The target is a VOC domain-containing protein from Bacillales, possibly one domain of a longer chain: MKLAFLYYPVTNLEDSLAFYRNTFGFEEAWREGEHTVALVLPNSDVRMLIEEDEQELSAGGVFLVDSVDAFYKEHKEYMTFVKEPLDIPPGRYAICRDISGNCLRIIDFSKEKATV

The starting binder is a 125-residue nanobody: DVQLVESGGGLVQPGGSLRLSCAASGRTDSADIMGWFRQAPGKAREFVVAITRGGTTYDAVSLEGRFTISRDNAKNTVYLQINSLRPEDTAVYYCASFPRRRFSPIEDESKYDYWGQGTLVTVSS

In silico complex, binder last:
Amino acid sequence: MKLAFLYYPVTNLEDSLAFYRNTFGFEEAWREGEHTVALVLPNSDVRMLIEEDEQELSAGGVFLVDSVDAFYKEHKEYMTFVKEPLDIPPGRYAICRDISGNCLRIIDFSKEKATV
Amino acid sequence: DVQLVESGGGLVQPGGSLRLSCAASGRTDSADIMGWFRQAPGKAREFVVAITRGGTTYDAVSLEGRFTISRDNAKNTVYLQINSLRPEDTAVYYCASFPRRRFSPIEDESKYDYWGQGTLVTVSS
């Protein structure tokens, strides 16, 4: 398991970009569509994803695993999954909760060769 | 803006086949992933299939290969081939455009920015 991104859902993308740039100097690393921007963090190769998504206003880590489906099969008996494994463009994606109810986002890149 | 226009819907008999088309116009560089949803009478709209510009496909598990998507990038058009049609395939079929999002479910209709008006497929006994 590897921390791939920090995920920060926002209500207005451009307002949040201005906030992070002006307050902390976080610069845009790349954009994906009209709703997602990755920010450069100081002293880290980990990017902070900010995404305009009213449904998912819970920040957290996005963790890369070898296989989301294998992770789900191993842990589903004792972890709550808010989203069971689903297709995302680069691969598979699931959301589970810790004992305190915090969302843990789990990804793999099983389709990255076909997408990239 | 991307504009999407479906065609090819109609009345078919069980066991038949139908090919739907969706032509994209406008800012088609924003239509990296295109897909099909359907809504049967009295049911929620559901994901059918999607395809990238590079030809990678994403299929709803329940449809078991009866639905084949293809894409002609030169025409900015995607096609949905529906084979072995059943009465339960009766629905309005919607074409939709998924903007490039790395971590959003392909099956989540709320993540699709542009939609066609839909084309009705009726499978009658």

The site combines target strands bearing F5, Y7, L49, Y93 and I107, an acidic patch around E32, E34 and E51, and loops carrying L86 to P90 and K111. The binder meets it mainly through CDR3, helped by CDR2. Numbering runs sequentially along each chain rather than by an antibody scheme, and mutations are always in the binder. Every structure and binding outcome here is a computer prediction, not a measurement.

Q: Is predicted binding gained or reduced with I33Y + R102N, written here as I33→Y + R102→N?

A: Reduced. Binder I33 in CDR1 rests on target P89, and R102 in CDR3 forms a salt bridge with target E32. The variant has no reliable pose. Asparagine cannot keep the charge pair, and tyrosine may crowd the proline.

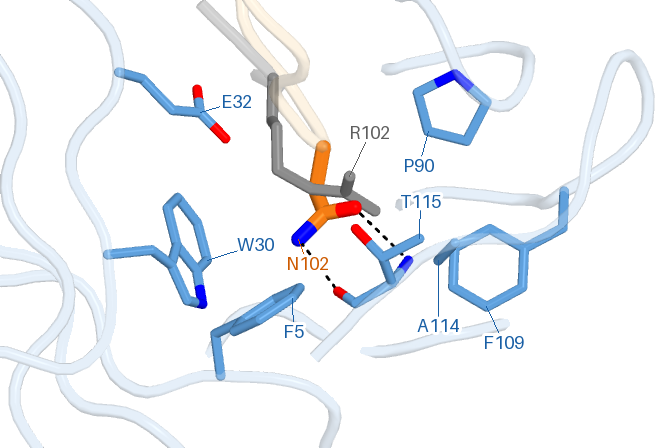
R102→N near target F5, W30, E32 and P90, with the old side chain gray, the new one orange and target residues blue. These views use one predicted model apiece and draw its polar contacts as dashes; the description keeps to bonds found in a majority of the models.

Q: How does R100→Y + F103→Y rate for predicted binding?

A: Harmful, most likely. In CDR3, R100 lies against target E32, and F103 against F5, L49 and I107. The model cannot place the variant with confidence. A hydroxyl among those nonpolar residues may be costly, as may losing a positive charge beside E32.

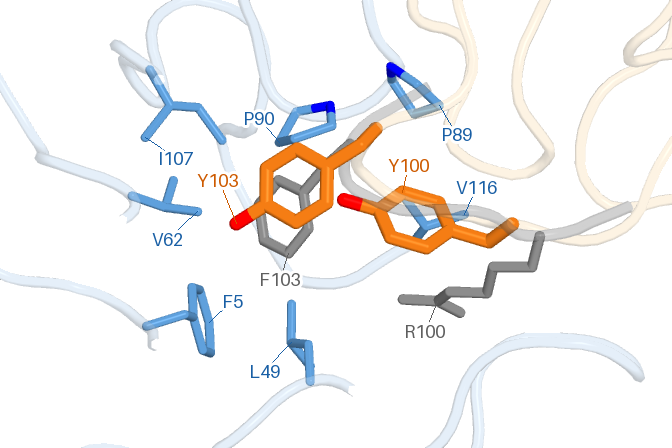
F103→Y and R100→Y near target F5, L49, V62 and I107.

Q: Could R100→K + R102→G + K111→A + Y114→T cost the binder some of its grip?

A: Yes, the predicted grip loosens sharply, leaving no dependable pose. These CDR3 mutations remove the salt bridges from R102 to target E32 and from binder K111 to target D53, and glycine probably slackens the loop. Binder Y114 only grazes target E34 to begin with.

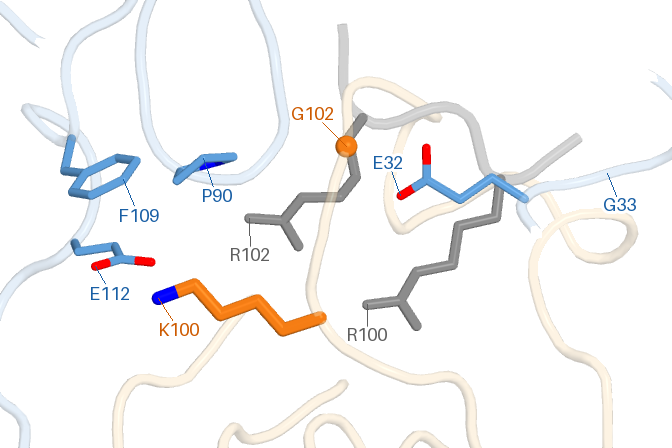
R102→G and R100→K near target E32, G33 and P90.

Q: In predicted binding, is R27→Y + R101→V + S110→D + D113→G an improvement or a regression?

A: A large regression, with no trustworthy pose. Binder R101 packs against target H35 and D113 hydrogen-bonds to it, while R27 and S110 are peripheral. Losing the H35 contacts may matter, as may shedding arginines beside an acidic surface.

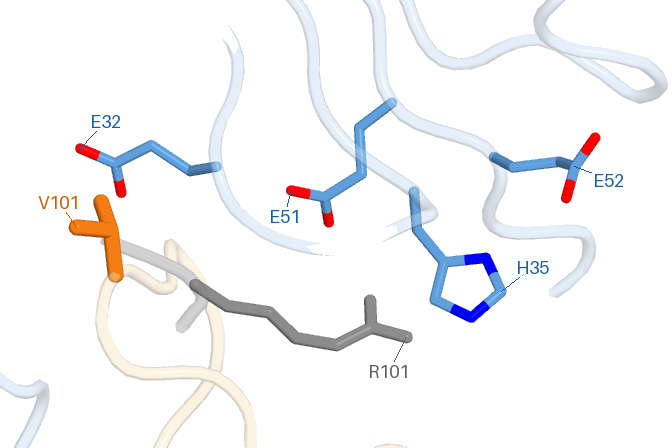
R101→V, laid onto the earlier pose, near target E32, H35, E51 and E52.

Q: Is predicted binding gained or reduced with T56→N + F103→L?

A: Gained, and this becomes the running best. In CDR2, T56 only brushes target K111, whereas asparagine hydrogen-bonds to its backbone and to target T115. Leucine 103 keeps target L49 and trades F5 and I107 for Y7 and V62. The longer polar reach, the smaller nonpolar side chain, or both could outweigh the lost bond from binder D113 to target H35.

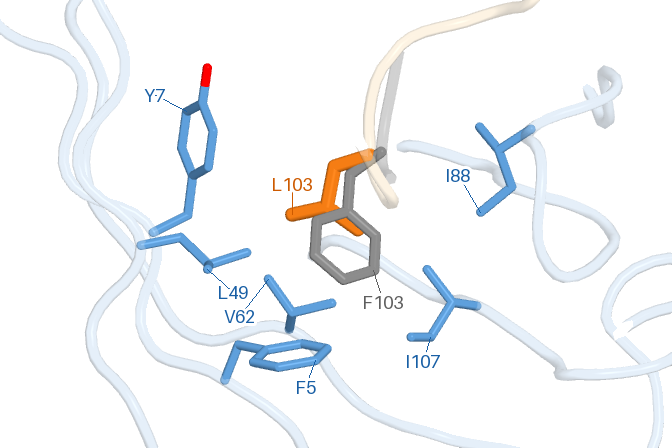
F103→L near target F5, Y7, L49, V62 and I107.

Q: How does Y58→F + R102→I rate for predicted binding?

A: Beneficial, most likely, and both are carried forward. In CDR2, F58 gives up a hydrogen bond to the target's P89 backbone but packs on that proline. I102 loses the salt bridge to target E32, keeps its backbone hydrogen bond there, and reaches F5. Nonpolar packing apparently can replace this charge pair.

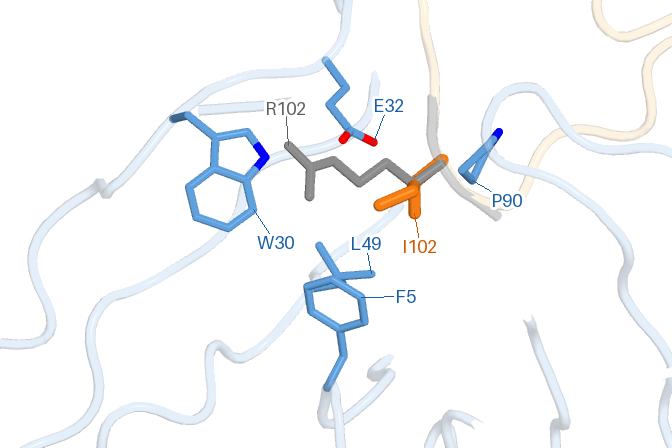
R102→I near target F5, W30, E32 and P90.

Q: Could R101→S + I102→R + S104→V + Y114→N cost the binder some of its grip?

A: Yes, the modelled grip loosens greatly. Arginine 102 restores the salt bridge with target E32 but abandons F5 and P90. Position 101 shifts from target E32 to P89, and L103 loses target Y7, while 104 and 114 contribute little either way. The lost packing plausibly outweighs the bridge.

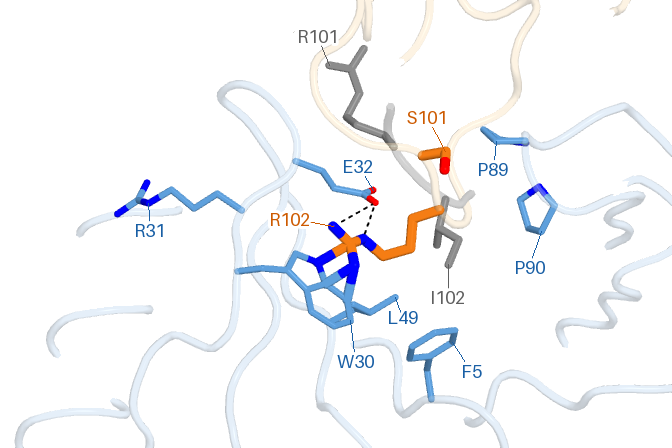
I102→R and R101→S near target F5, E32, P89 and P90.

Q: In predicted binding, does I102→Y + L103→Y improve on the running best or regress?

A: It regresses badly, and no convincing pose emerges. The original pair covers target F5, P90, Y7, L49, V62 and Y93. Two tyrosines may be too bulky or too polar for that surface.

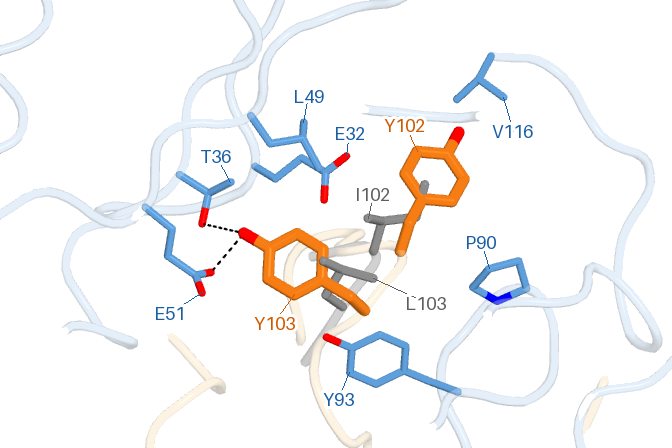
L103→Y and I102→Y near target E32, L49, P90 and Y93.

Q: Is predicted binding gained or reduced with R101→G + I106→L?

A: Reduced. Glycine gives up the packing of R101 on target E32. Further along CDR3, L106 keeps the backbone-to-backbone hydrogen bond with target D87 but no longer packs on P89. Binder D113 also comes close to target E34, a likely repulsion.

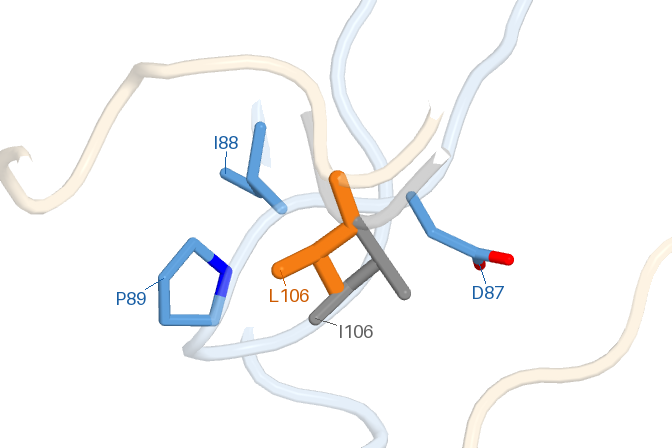
I106→L near target D87, I88 and P89.

Q: How does F58→D + P105→K rate for predicted binding?

A: Very harmful, most likely, with the pose left uncertain. Binder F58 packs on target D87, P89 and K111, and P105 on L86. Aspartate would put like charge beside D87, and replacing the proline may loosen CDR3.

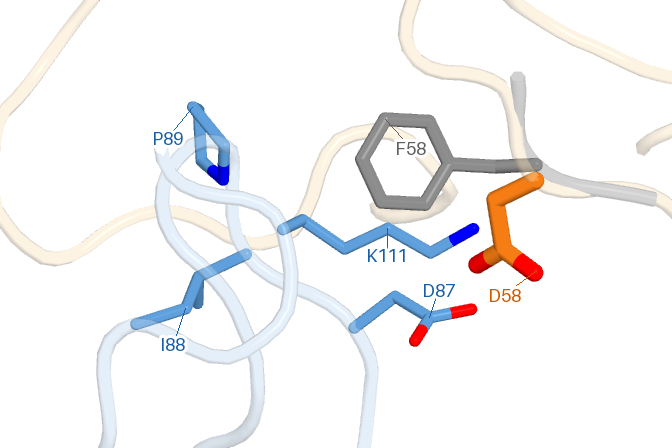
F58→D, laid onto the earlier pose, near target D87, I88, P89 and K111.

Q: Could S30→L + P99→E + I102→M + S104→F cost the binder some of its grip?

A: No, the predicted grip tightens, and all four stay. Flexible M102 keeps target F5 and P90 and extends to W30 and L49. E99 hydrogen-bonds to target H35, F104 packs on D53 where serine made only glancing contact, and R100 gains a salt bridge with target E32. L30 merely skims target E34. The credit cannot be divided among them.

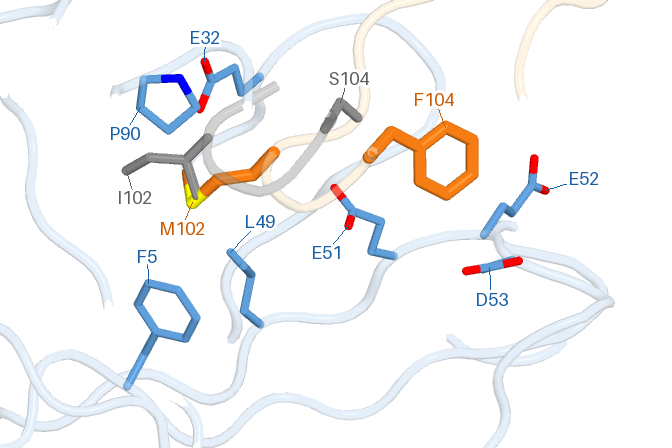
I102→M and S104→F near target F5, L49, D53 and P90.

Q: In predicted binding, is F98→K + E107→R an improvement or a regression?

A: An improvement, and the new running best. Binder E107 sits near the equally negative target D87, and arginine turns that repulsion into a salt bridge. This is the likelier cause, since F98 scarcely meets target P89 and K98 has no steady partner. In CDR2, T52 now packs on target P89, and N56 moves its hydrogen bond to the P89 backbone.

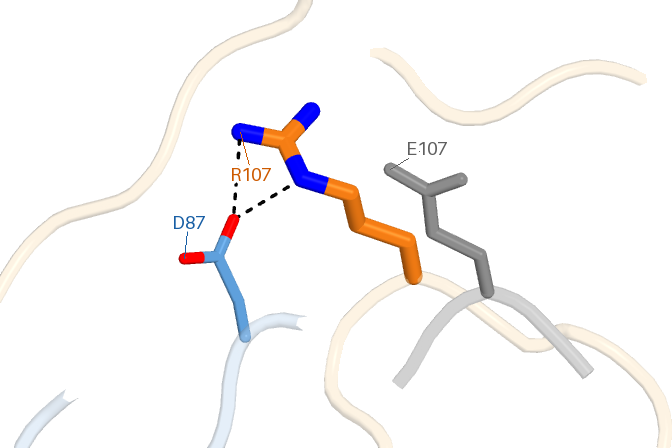
E107→R beside target D87.

Q: Is predicted binding gained or reduced with F104→S + K111→R?

A: Greatly reduced. In the running best, F104 lies on target P89, which serine hardly reaches, and binder T52 and N56 lose P89 too. Binder R111 trades lysine's hydrogen bond with target Q55 for packing and approaches the positive target K83. Uncovering P89 is a plausible cost.

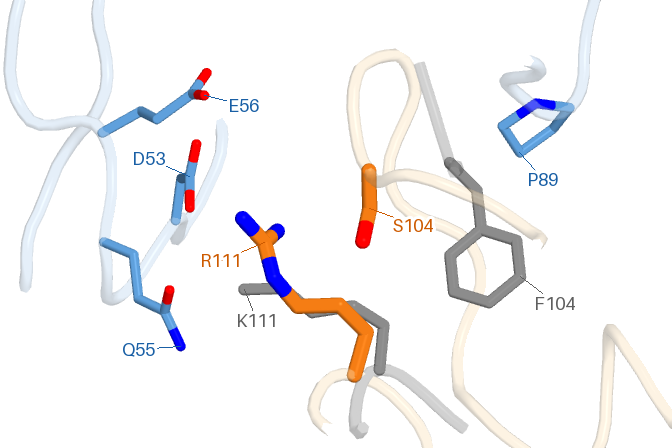
F104→S and K111→R near target D53, Q55 and P89.

Q: How does F58→Y + E99→P + F104→S + K111→R rate for predicted binding?

A: Very harmful, most likely. Y58 regains its hydrogen bond to the target's P89 backbone but stops packing on I88 and P89. P99 forfeits hydrogen bonds to target E34 and H35, and S104 leaves P89 for E54. Since the previous step's pair recurs, the mutations at 58 and 99 cannot be judged separately.

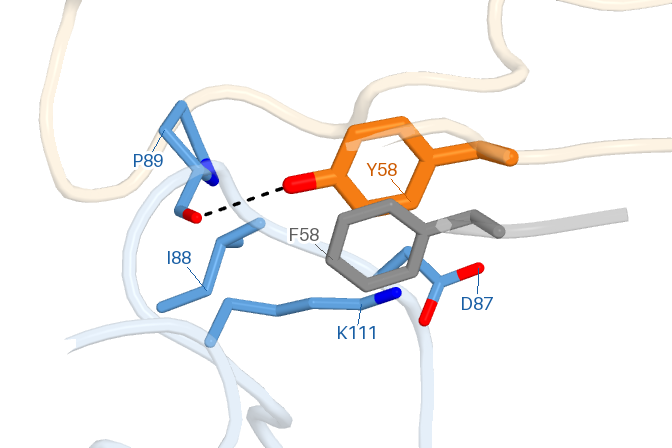
F58→Y near target D87, I88, P89 and K111.

Q: Could N56→T + M102→S cost the binder some of its grip?

A: Yes, the predicted grip loosens markedly, with no settled pose. Threonine probably cannot match the reach of N56 to the target's P89 backbone, and serine is too small to cover target F5 and P90 as methionine does.

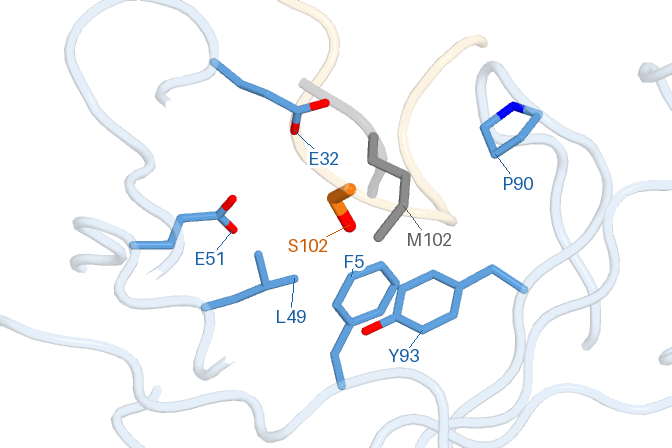
M102→S, laid onto the earlier pose, near target F5, E32, L49 and P90.

Q: In predicted binding, does N56→E + R100→Q + F104→Y + R107→K improve on the running best or regress?

A: It regresses steeply. E56 loses the hydrogen bond to target P89, Q100 reduces the salt bridge with target E32 to a hydrogen bond, and Y104 moves from P89 to D53. K107 still pairs with target D87, so it seems the least likely culprit.

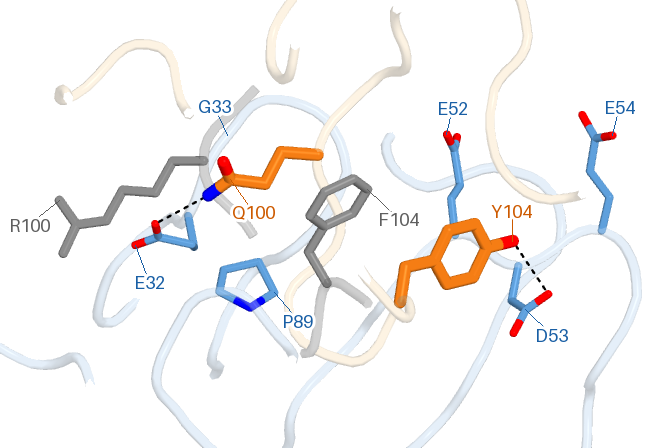
F104→Y and R100→Q near target E32, D53 and P89.

Q: Is predicted binding gained or reduced with L103→F + I106→V?

A: Reduced. F103 keeps target Y7 and Y93 and adds L49, V62 and I107, while V106 retains isoleucine's partners from D87 to P89. The contacts do not explain the decline, and touching more residues need not mean fitting better.

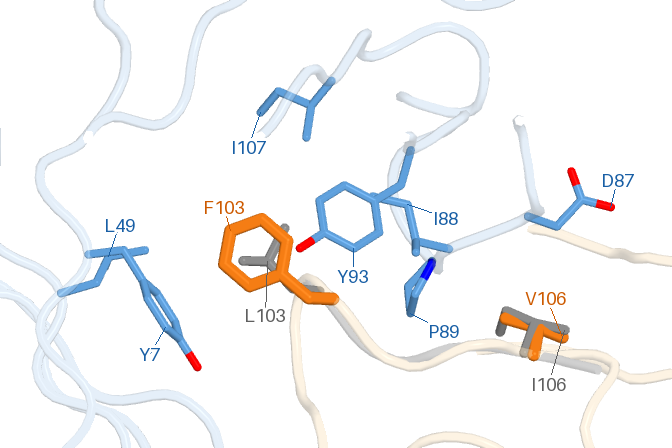
L103→F and I106→V near target Y7, L49, D87, P89 and Y93.

Q: How does N56→S + F104→I rate for predicted binding?

A: Very harmful, most likely. The shorter S56 bonds to the backbone of target K111 instead of P89. I104 still packs on target P89, but T52 loses it, and R101 loses its salt bridge with target E51. Both loops may have settled less favorably.

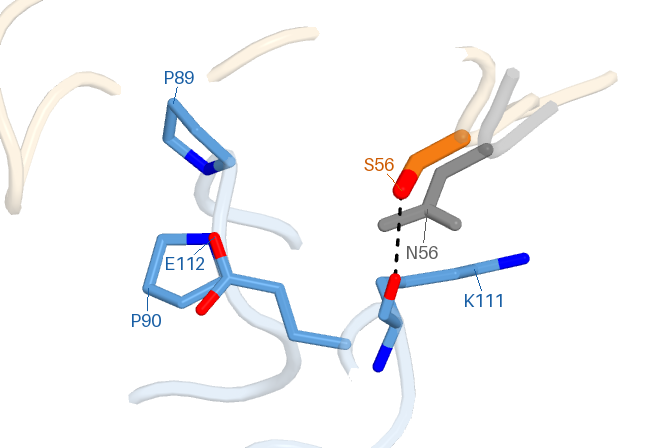
N56→S near target P89, P90, K111 and E112.

The best design overall comes from the F98→K + E107→R step and also carries S30→L, T56→N, Y58→F, P99→E, R102→M, F103→L and S104→F. It is predicted to bind far better than the start, through a confidently modelled interface.

Its sequence is: DVQLVESGGGLVQPGGSLRLSCAASGRTDLADIMGWFRQAPGKAREFVVAITRGGNTFDAVSLEGRFTISRDNAKNTVYLQINSLRPEDTAVYYCASKERRMLFPIRDESKYDYWGQGTLVTVSS

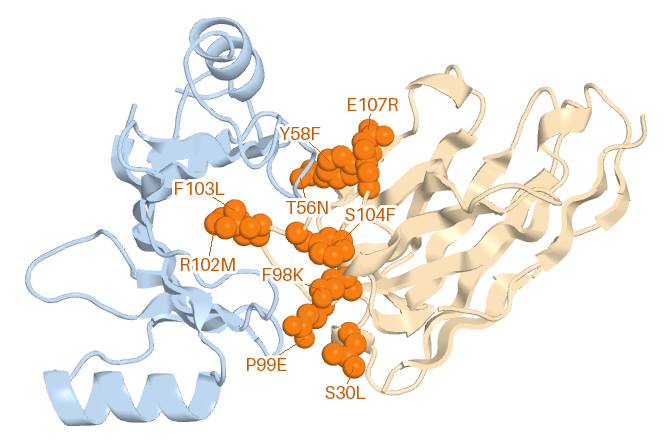
The whole final complex, with the target pale blue, the binder pale orange and side chains that differ from the start as orange spheres.

Every step changes several residues, so preferences at single positions are inferences. The predictions favor covering the target's D87 to P89 loop with phenylalanines at binder 58 and 104 and isoleucine at 106, whose backbone pairs with D87. They favor asparagine at 56 to reach the P89 backbone, and a positive side chain at 107 facing D87. On the target's strands they favor medium-sized nonpolar residues: methionine or isoleucine at binder 102 against F5 and P90, and leucine at 103 against Y7 and Y93. Binder arginines 27, 100 and 101 suit target E34, E32 and E51, while glutamate 99 bonds to H35.

The predictions argue against tyrosine at 103, small polar residues or glycine at 102, acids facing target D87, and removing the arginines beside the acidic patch. They also disfavor giving up packing on target P89, even in return for a new hydrogen bond.